A tyrosine on a helix is the landmark of this site on the general stress protein of Fructobacillus ficulneus. Aliphatic side chains lie beside it, and a β-strand with a free edge runs nearby. The binder is an 87-residue minibinder. All structures here are predicted, and every effect reflects a computed assessment of the interface, with nothing measured.

Target sequence: MEHLLHNNVMAIKIQTQNGEIKVENDVIASVVGGATIANPGVVGMASRSALRDGMNQILNRENYGRGVVVSQTEAGVTVDVYIVVQYGMKLADISASVQRKVKYYLDSYLGIQVPEVNVIVQGIETKD

Starting binder: ESAIEEVAKRFAEKAKGKKERVRFRLKASEGGVSISVEIEADPEGLVDVLRKLEKILEKLSEVDKYNRKILQRLINLVRLIIKFLLQ

Folding the sequences together gives this model.
Amino acid sequence: MEHLLHNNVMAIKIQTQNGEIKVENDVIASVVGGATIANPGVVGMASRSALRDGMNQILNRENYGRGVVVSQTEAGVTVDVYIVVQYGMKLADISASVQRKVKYYLDSYLGIQVPEVNVIVQGIETKD
Amino acid sequence: ESAIEEVAKRFAEKAKGKKERVRFRLKASEGGVSISVEIEADPEGLVDVLRKLEKILEKLSEVDKYNRKILQRLINLVRLIIKFLLQ
Repeated sequence: MEHLLHNNVMAIKIQTQNGEIKVENDVIASVVGGATIANPGVVGMASRSALRDGMNQILNRENYGRGVVVSQTEAGVTVDVYIVVQYGMKLADISASVQRKVKYYLDSYLGIQVPEVNVIVQGIETKD
Repeated sequence: ESAIEEVAKRFAEKAKGKKERVRFRLKASEGGVSISVEIEADPEGLVDVLRKLEKILEKLSEVDKYNRKILQRLINLVRLIIKFLLQ
């Protein structure tokens, strides 16, 4: 049963012909965070946990790991990304763009196949 | 001889003459942020794994401007380990 729960993965193994490379969550969070905040309409990364007033804190780079959850399932690696978006943007478009970029960068830069990326909108900044 | 060269020599010496799999944990820190990577390889494939790691780190440094110094330190370490392994 524990293998079917979405546990945080401390590290992901990249298989090579002659061995393996193990990247820890900090590396993965760095790639995911960089790809995510580069998207138009994304204000920043958010914590998965609500703050005391119900507003989500926009994370500094040191804390991107709080807004990225990496899970191992039988279907493969799943990445959950928590964001704050700009008012007036279409959420579906932002989410699709973030999903595509995160999958692309993890595959291209780390060799990690991620069949599922979930984009969770924790907040919307007020306009302008 | 810089401190990074001393560390690289120690990694290379740990691998030379070994018949069993080698495991390296490479870590660099800056301003309270650290990045670590672990590799595991058979001795005859270690250089190939390290070259793959070097390319991964280079790509990461292009994307992650904020951690570029930490990533460059790791890149330099990997390059030196390869250099000393090939001597």

At the outset, the binder's second strand pairs with the target's strand at Glu20 and Lys22, while its second helix runs past target Ile21 toward that tyrosine, Tyr109. Replacements always refer to the binder.

## Step 1: positions 40, 60 and 63

The replacements are Glu40Val/Leu60Phe/Val63Ile. Glu40 pairs its backbone with target Glu20, bringing like charges together. Leu60 touches target Leu110, and Val63 rests against target Tyr105 and Tyr109.

The modelled interface improves, and this variant becomes the current lead. Val40 keeps the backbone bond without the charge, Phe60 extends to target Val23, Val27 and Val31, and Ile63 adds target Val31 and Ala35. Less repulsion and fuller hydrophobic packing may both contribute.

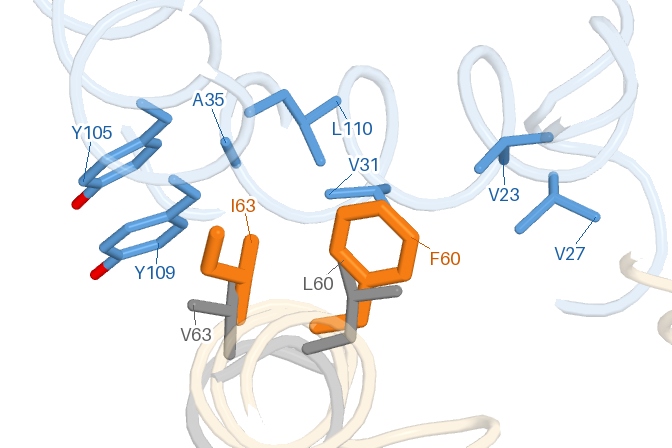
Leu60Phe and Val63Ile, old side chains gray and new ones orange, with target residues including Val27, Val31, Tyr109 and Leu110 in blue. Dashes in these pictures mark polar contacts in a single prediction; the text counts only contacts that most of the models share.

## Step 2: positions 39, 45 and 60

In Ile39Phe/Gly45Glu/Phe60Leu, Ile39 starts against target Ile21, Gly45 grazes target Asn18, and Phe60 sits among target Val23, Val27, Val31 and Leu110.

The predicted effect is strongly negative, and no reliable complex emerges. Crowding at 39, lost backbone freedom at 45 and reduced packing at 60 are all possible causes.

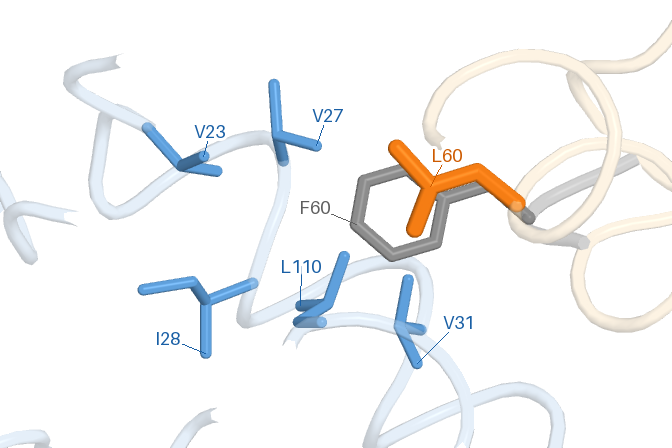
Phe60Leu with target Val23, Val27, Val31 and Leu110.

## Step 3: positions 40, 56 and 64

Next comes Val40Asp/Ile56Thr/Asp64Phe. Val40 pairs with target Glu20, Ile56 meets target Leu110, and Asp64 hydrogen-bonds to target Ser30 while touching target Val31.

This variant underperforms badly in silico, and its placement is uncertain. Plausibly, it restores charge repulsion, weakens a greasy contact and removes a hydrogen bond all at once.

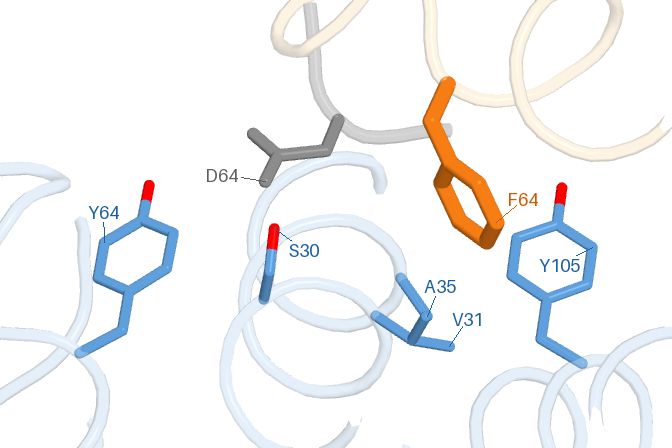
Asp64Phe with target Ser30, Val31 and Tyr64.

## Step 4: positions 36, 38 and 39

Ser36Phe/Glu38Lys/Ile39Ala alters the pairing strand. Ser36 brushes target Glu24 and Val27, Glu38 makes a backbone bond and a salt bridge with target Lys22, and Ile39 contacts target Ile21.

The modelled interface deteriorates sharply, leaving no trustworthy pose. Lysine would face a like charge and alanine would cover less of target Ile21, though neither effect is isolated.

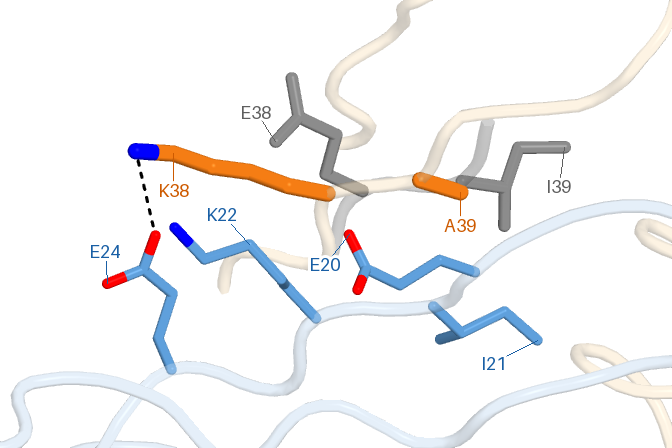
Glu38Lys and Ile39Ala with target Glu20, Ile21, Lys22 and Glu24.

## Step 5: positions 21, 38 and 49

Before Arg21Lys/Glu38Leu/Val49Leu, binder Arg21 skims target Asn18 and Gly19, Glu38 engages target Lys22, and Val49 lies against target Asn18 and Ile21.

The predicted effect is negative. Lys21 makes no lasting contact, and Leu38 keeps the backbone bond but not the salt bridge. Leu49 reaches target Thr16, Gly19 and Ile21, while binder Lys52 loses target Ile21. The longer side chain may disturb packing there.

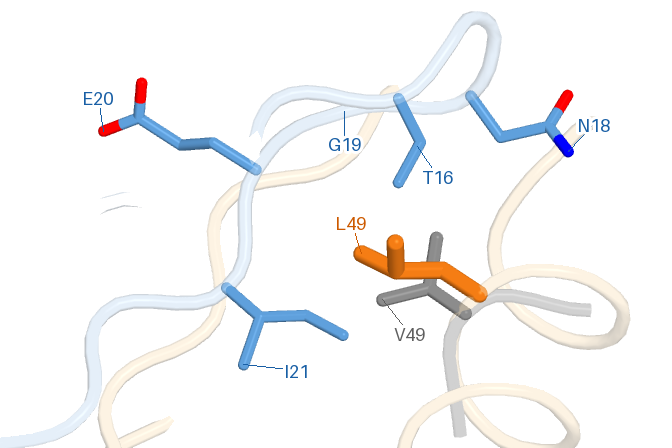
Val49Leu with target Thr16, Asn18, Gly19 and Ile21.

## Step 6: position 35

Ile35Phe changes a strand residue that leans on target Val27.

The variant outperforms the current lead in silico and takes its place. Phe35 touches both Val27 and Ser30 of the target. Nearby, binder Ser36 gains a backbone bond to target Glu24, and binder Val37 meets target Val23. The ring seems to cover more of the helix and help the strands pair further.

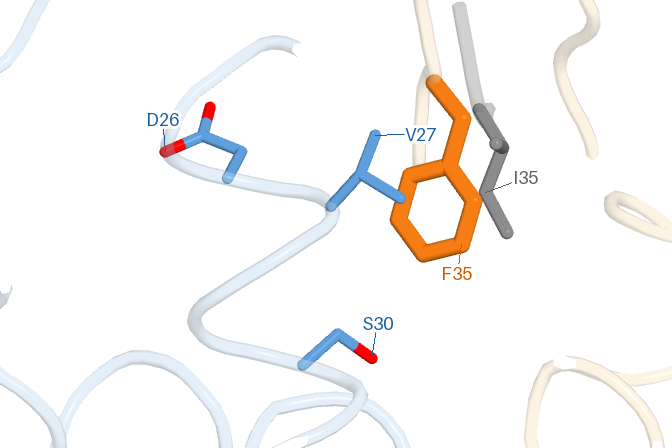
Ile35Phe with target Asp26, Val27 and Ser30.

## Step 7: positions 28, 36 and 66

This step tests Ala28Val/Ser36Ile/Tyr66Gly. Ala28 has no regular partner, Ser36 pairs with target Glu24, and Tyr66 contacts target Arg61 and Tyr64, hydrogen-bonding to the arginine.

The predicted effect is neutral, so the current lead stays. Val28 remains off the interface, Ile36 preserves the backbone bond, and Gly66 only grazes target Arg61. Binder Arg25 also loses its salt bridge to target Glu24. These lost contacts may matter little, unless the replacements offset one another.

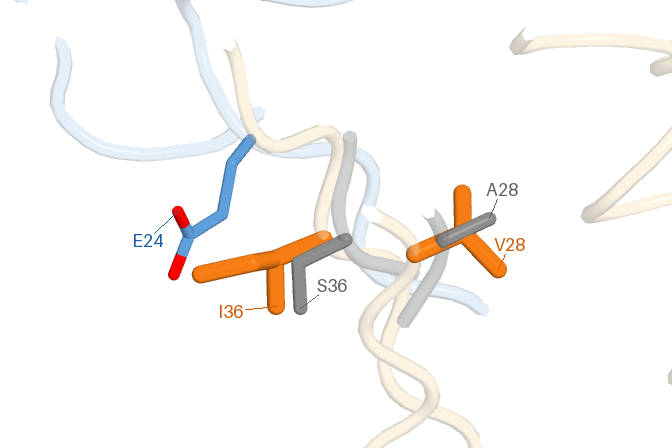
Ser36Ile and Ala28Val with target Glu24.

## Step 8: position 56

Ile56Leu reshapes a side chain touching target Leu110.

The modelled interface holds level, and Ile56 stays. Leucine makes the same contact, although binder Phe60 loses target Tyr109. Either aliphatic shape appears to fit.

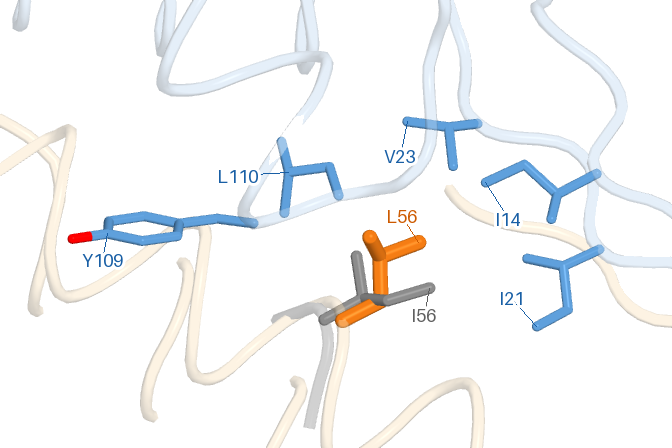
Ile56Leu with target Ile21, Val23, Tyr109 and Leu110.

## Step 9: positions 38, 45 and 59

Glu38Thr/Gly45Asn/Lys59Ile replaces the salt-bridge partner of target Lys22, a glycine skirting target Asn18, and a lysine lying along target Tyr109.

Performance in silico is essentially unchanged, and none is kept. Thr38 retains the backbone bond, Asn45 meets target Asn18, and Ile59 touches target Tyr109 and Leu110. Binder Phe60 and Ile63 lose Tyr109, and binder Asp42 loses its backbone bond to Asn18, so gains and losses may cancel.

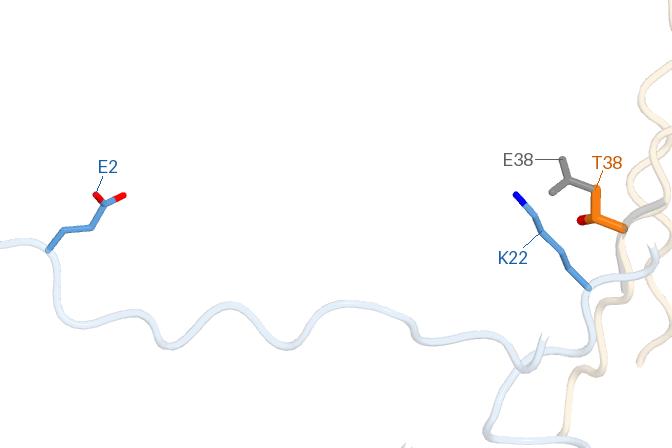
Glu38Thr with target Glu2 and Lys22.

## Step 10: positions 21, 38 and 60

With Arg21Asn/Glu38Pro/Phe60Thr, the outgoing residues are an arginine brushing target Asn18 and Gly19, the partner of target Lys22, and the ring against target Val27, Val31, Tyr109 and Leu110.

A large negative effect is predicted, with no dependable binding mode. Proline lacks the amide hydrogen used in strand pairing, and threonine would leave much of the ring's space empty. Either could be responsible.

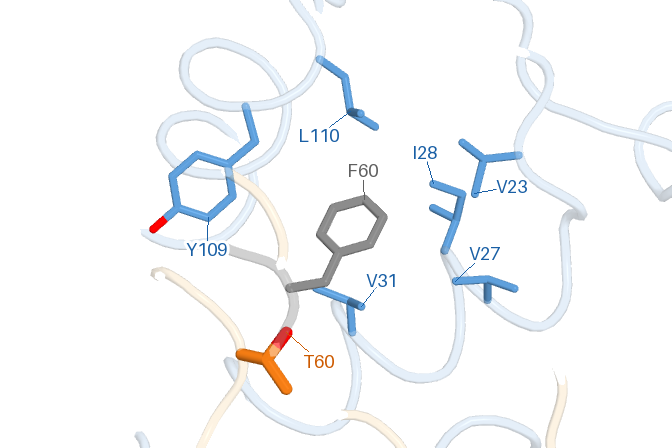
Phe60Thr, laid onto the earlier design's pose, with target Val27, Val31, Tyr109 and Leu110.

## Step 11: positions 49, 59 and 67

The set is Val49Ala/Lys59Arg/Asn67Asp. Val49 contacts target Asn18 and Ile21, Lys59 flanks target Tyr109, and Asn67 hydrogen-bonds to target Ser30.

The variant underperforms by a wide margin in silico and cannot be placed with confidence. Less cover for target Ile21, or a new charge beside binder Asp64, might explain this.

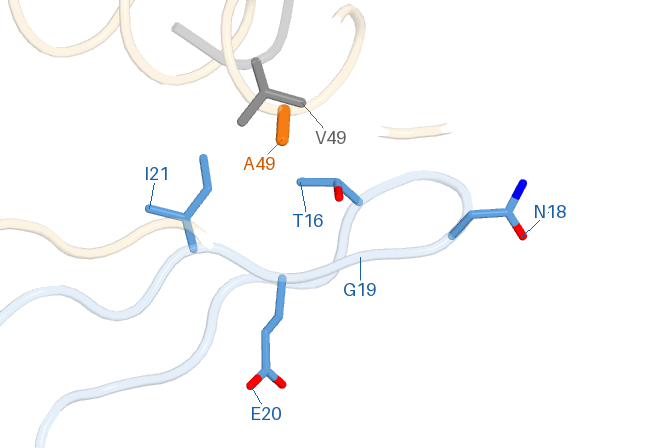
Val49Ala with target Thr16, Asn18 and Ile21.

## Step 12: position 53

Leu53Val shortens a helix residue resting on target Ile21.

The modelled interface deteriorates. Val53 still reaches Ile21, but binder Val37, Ile39 and Val40 lose their packing against target Val23, Ile21 and Glu20, respectively. Leucine's length probably helps seat the neighbouring strand.

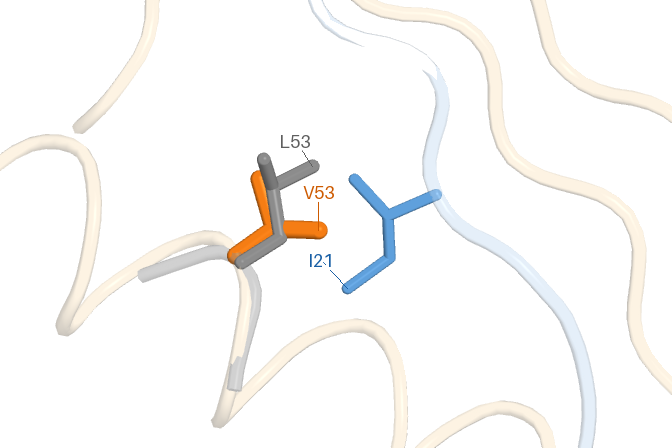
Leu53Val with target Ile21.

## Step 13: positions 31, 38 and 71

Of the residues changed in Gly31Ser/Glu38Thr/Leu71Phe, only Glu38 steadily engages the target, at Lys22.

The predicted effect is positive, making this the current lead. Ser31 stays off the interface, Thr38 keeps the backbone bond alone, and Phe71 reaches from the third helix to target Val27 and Val31. Binder Ser36 loses its backbone bond to target Glu24. The added aromatic packing is a plausible explanation, but it is not tested separately.

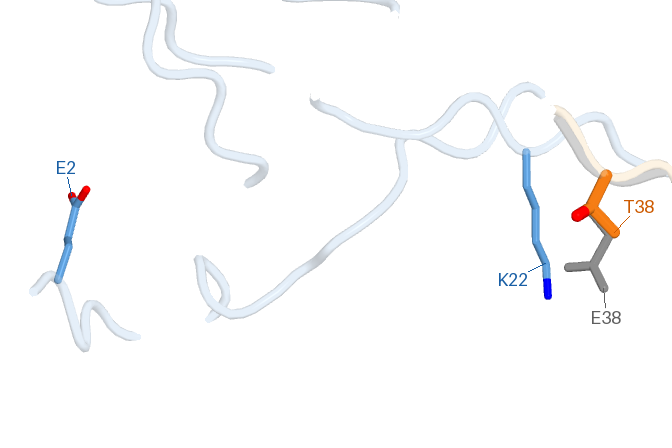
Glu38Thr with target Glu2 and Lys22.

## Step 14: position 75

Ile75Val trims a third-helix residue with no persistent target contact.

The predicted effect is negligible, and Ile75 is retained. Valine also stays clear of the target, which likely explains the indifference.

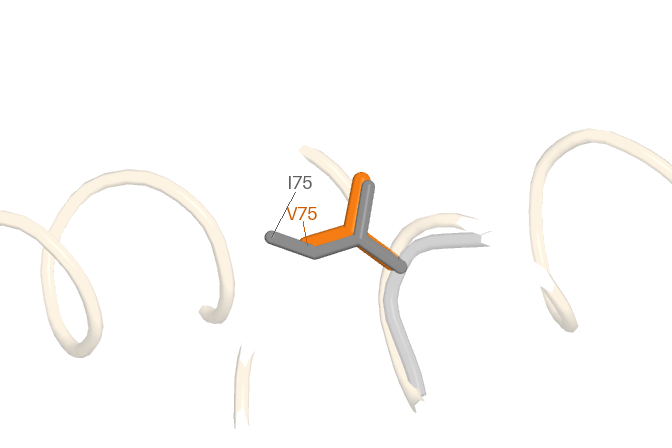
Ile75Val, with no target residue near enough to draw.

## Step 15: positions 37, 38 and 66

Going into Val37Asp/Thr38Gln/Tyr66Gln, Val37 lightly touches target Ile21, Lys22 and Val23. Thr38 pairs with target Lys22, and Tyr66 lies against target Arg61, Glu62 and Tyr64.

This design underperforms in silico. Gln38 keeps the backbone bond, and Gln66 hydrogen-bonds to the backbone of target Arg61. Asp37 grazes target Lys22, Val23 and Glu24. A carboxylate beside this hydrophobic patch is the likeliest cost, since position 66 tolerates even glycine in step 7.

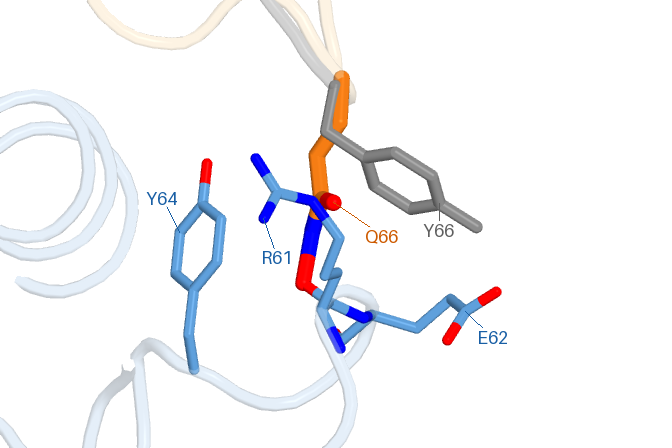
Tyr66Gln with target Arg61, Glu62 and Tyr64.

## Step 16: position 52

Lys52Asp reverses the charge of a residue lying against target Ile21.

The modelled interface neither improves nor deteriorates appreciably, so Lys52 stays. Asp52 hydrogen-bonds to target Thr16 and Asn18 but leaves Ile21, and binder Asp48 loses its bond to Asn18. The exchange appears roughly even.

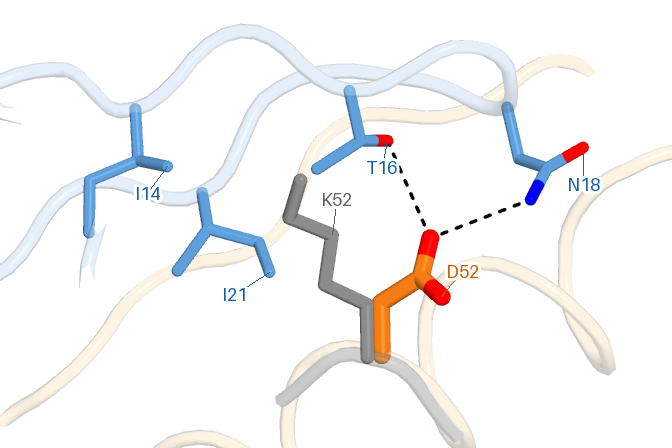
Lys52Asp with target Thr16, Asn18 and Ile21.

## The resulting design

The best design is that of step 13, carrying Gly31Ser/Ile35Phe/Glu38Thr/Glu40Val/Leu60Phe/Val63Ile/Leu71Phe. It far outperforms the start in silico, and its interface is predicted with confidence.

Final binder: ESAIEEVAKRFAEKAKGKKERVRFRLKASESGVSFSVTIVADPEGLVDVLRKLEKILEKFSEIDKYNRKIFQRLINLVRLIIKFLLQ

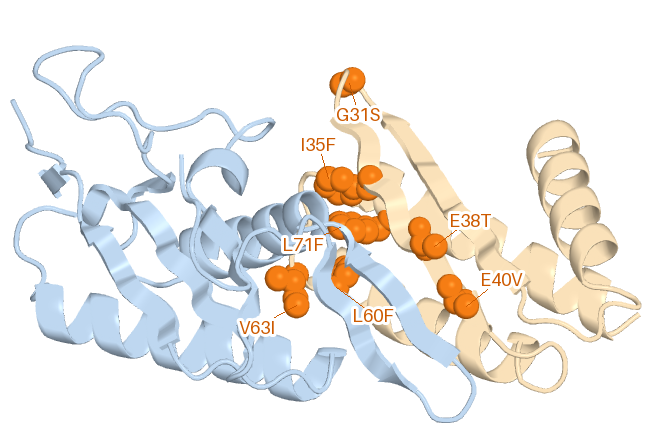
The final complex, target pale blue and binder pale orange, with side chains that differ from the start as orange spheres.

## What the target wants

The predictions favor large hydrophobic side chains over target Val27, Val31, Tyr105, Tyr109 and Leu110. The binder supplies Phe35, Phe60, Ile63 and Phe71, with isoleucine or leucine at 56. Of these gains, only that of Phe35 is shown in isolation.

They also favor an intact strand pairing, with binder positions 38 and 40 bonded to the backbones of target Lys22 and Glu20. Threonine serves at 38 without a salt bridge, and valine suits 40. Target Ile21 is covered by binder Ile39, Val49 and Leu53, and the last should not shrink to valine. At the rim, binder Asp64 and Asn67 offer hydrogen bonds to target Ser30, while binder positions 52 and 75 allow some variation.

On the evidence of combined replacements, the predictions argue against proline in the pairing strand, like charges facing target Glu20 or Lys22, an acid at binder position 37, and smaller side chains at 60.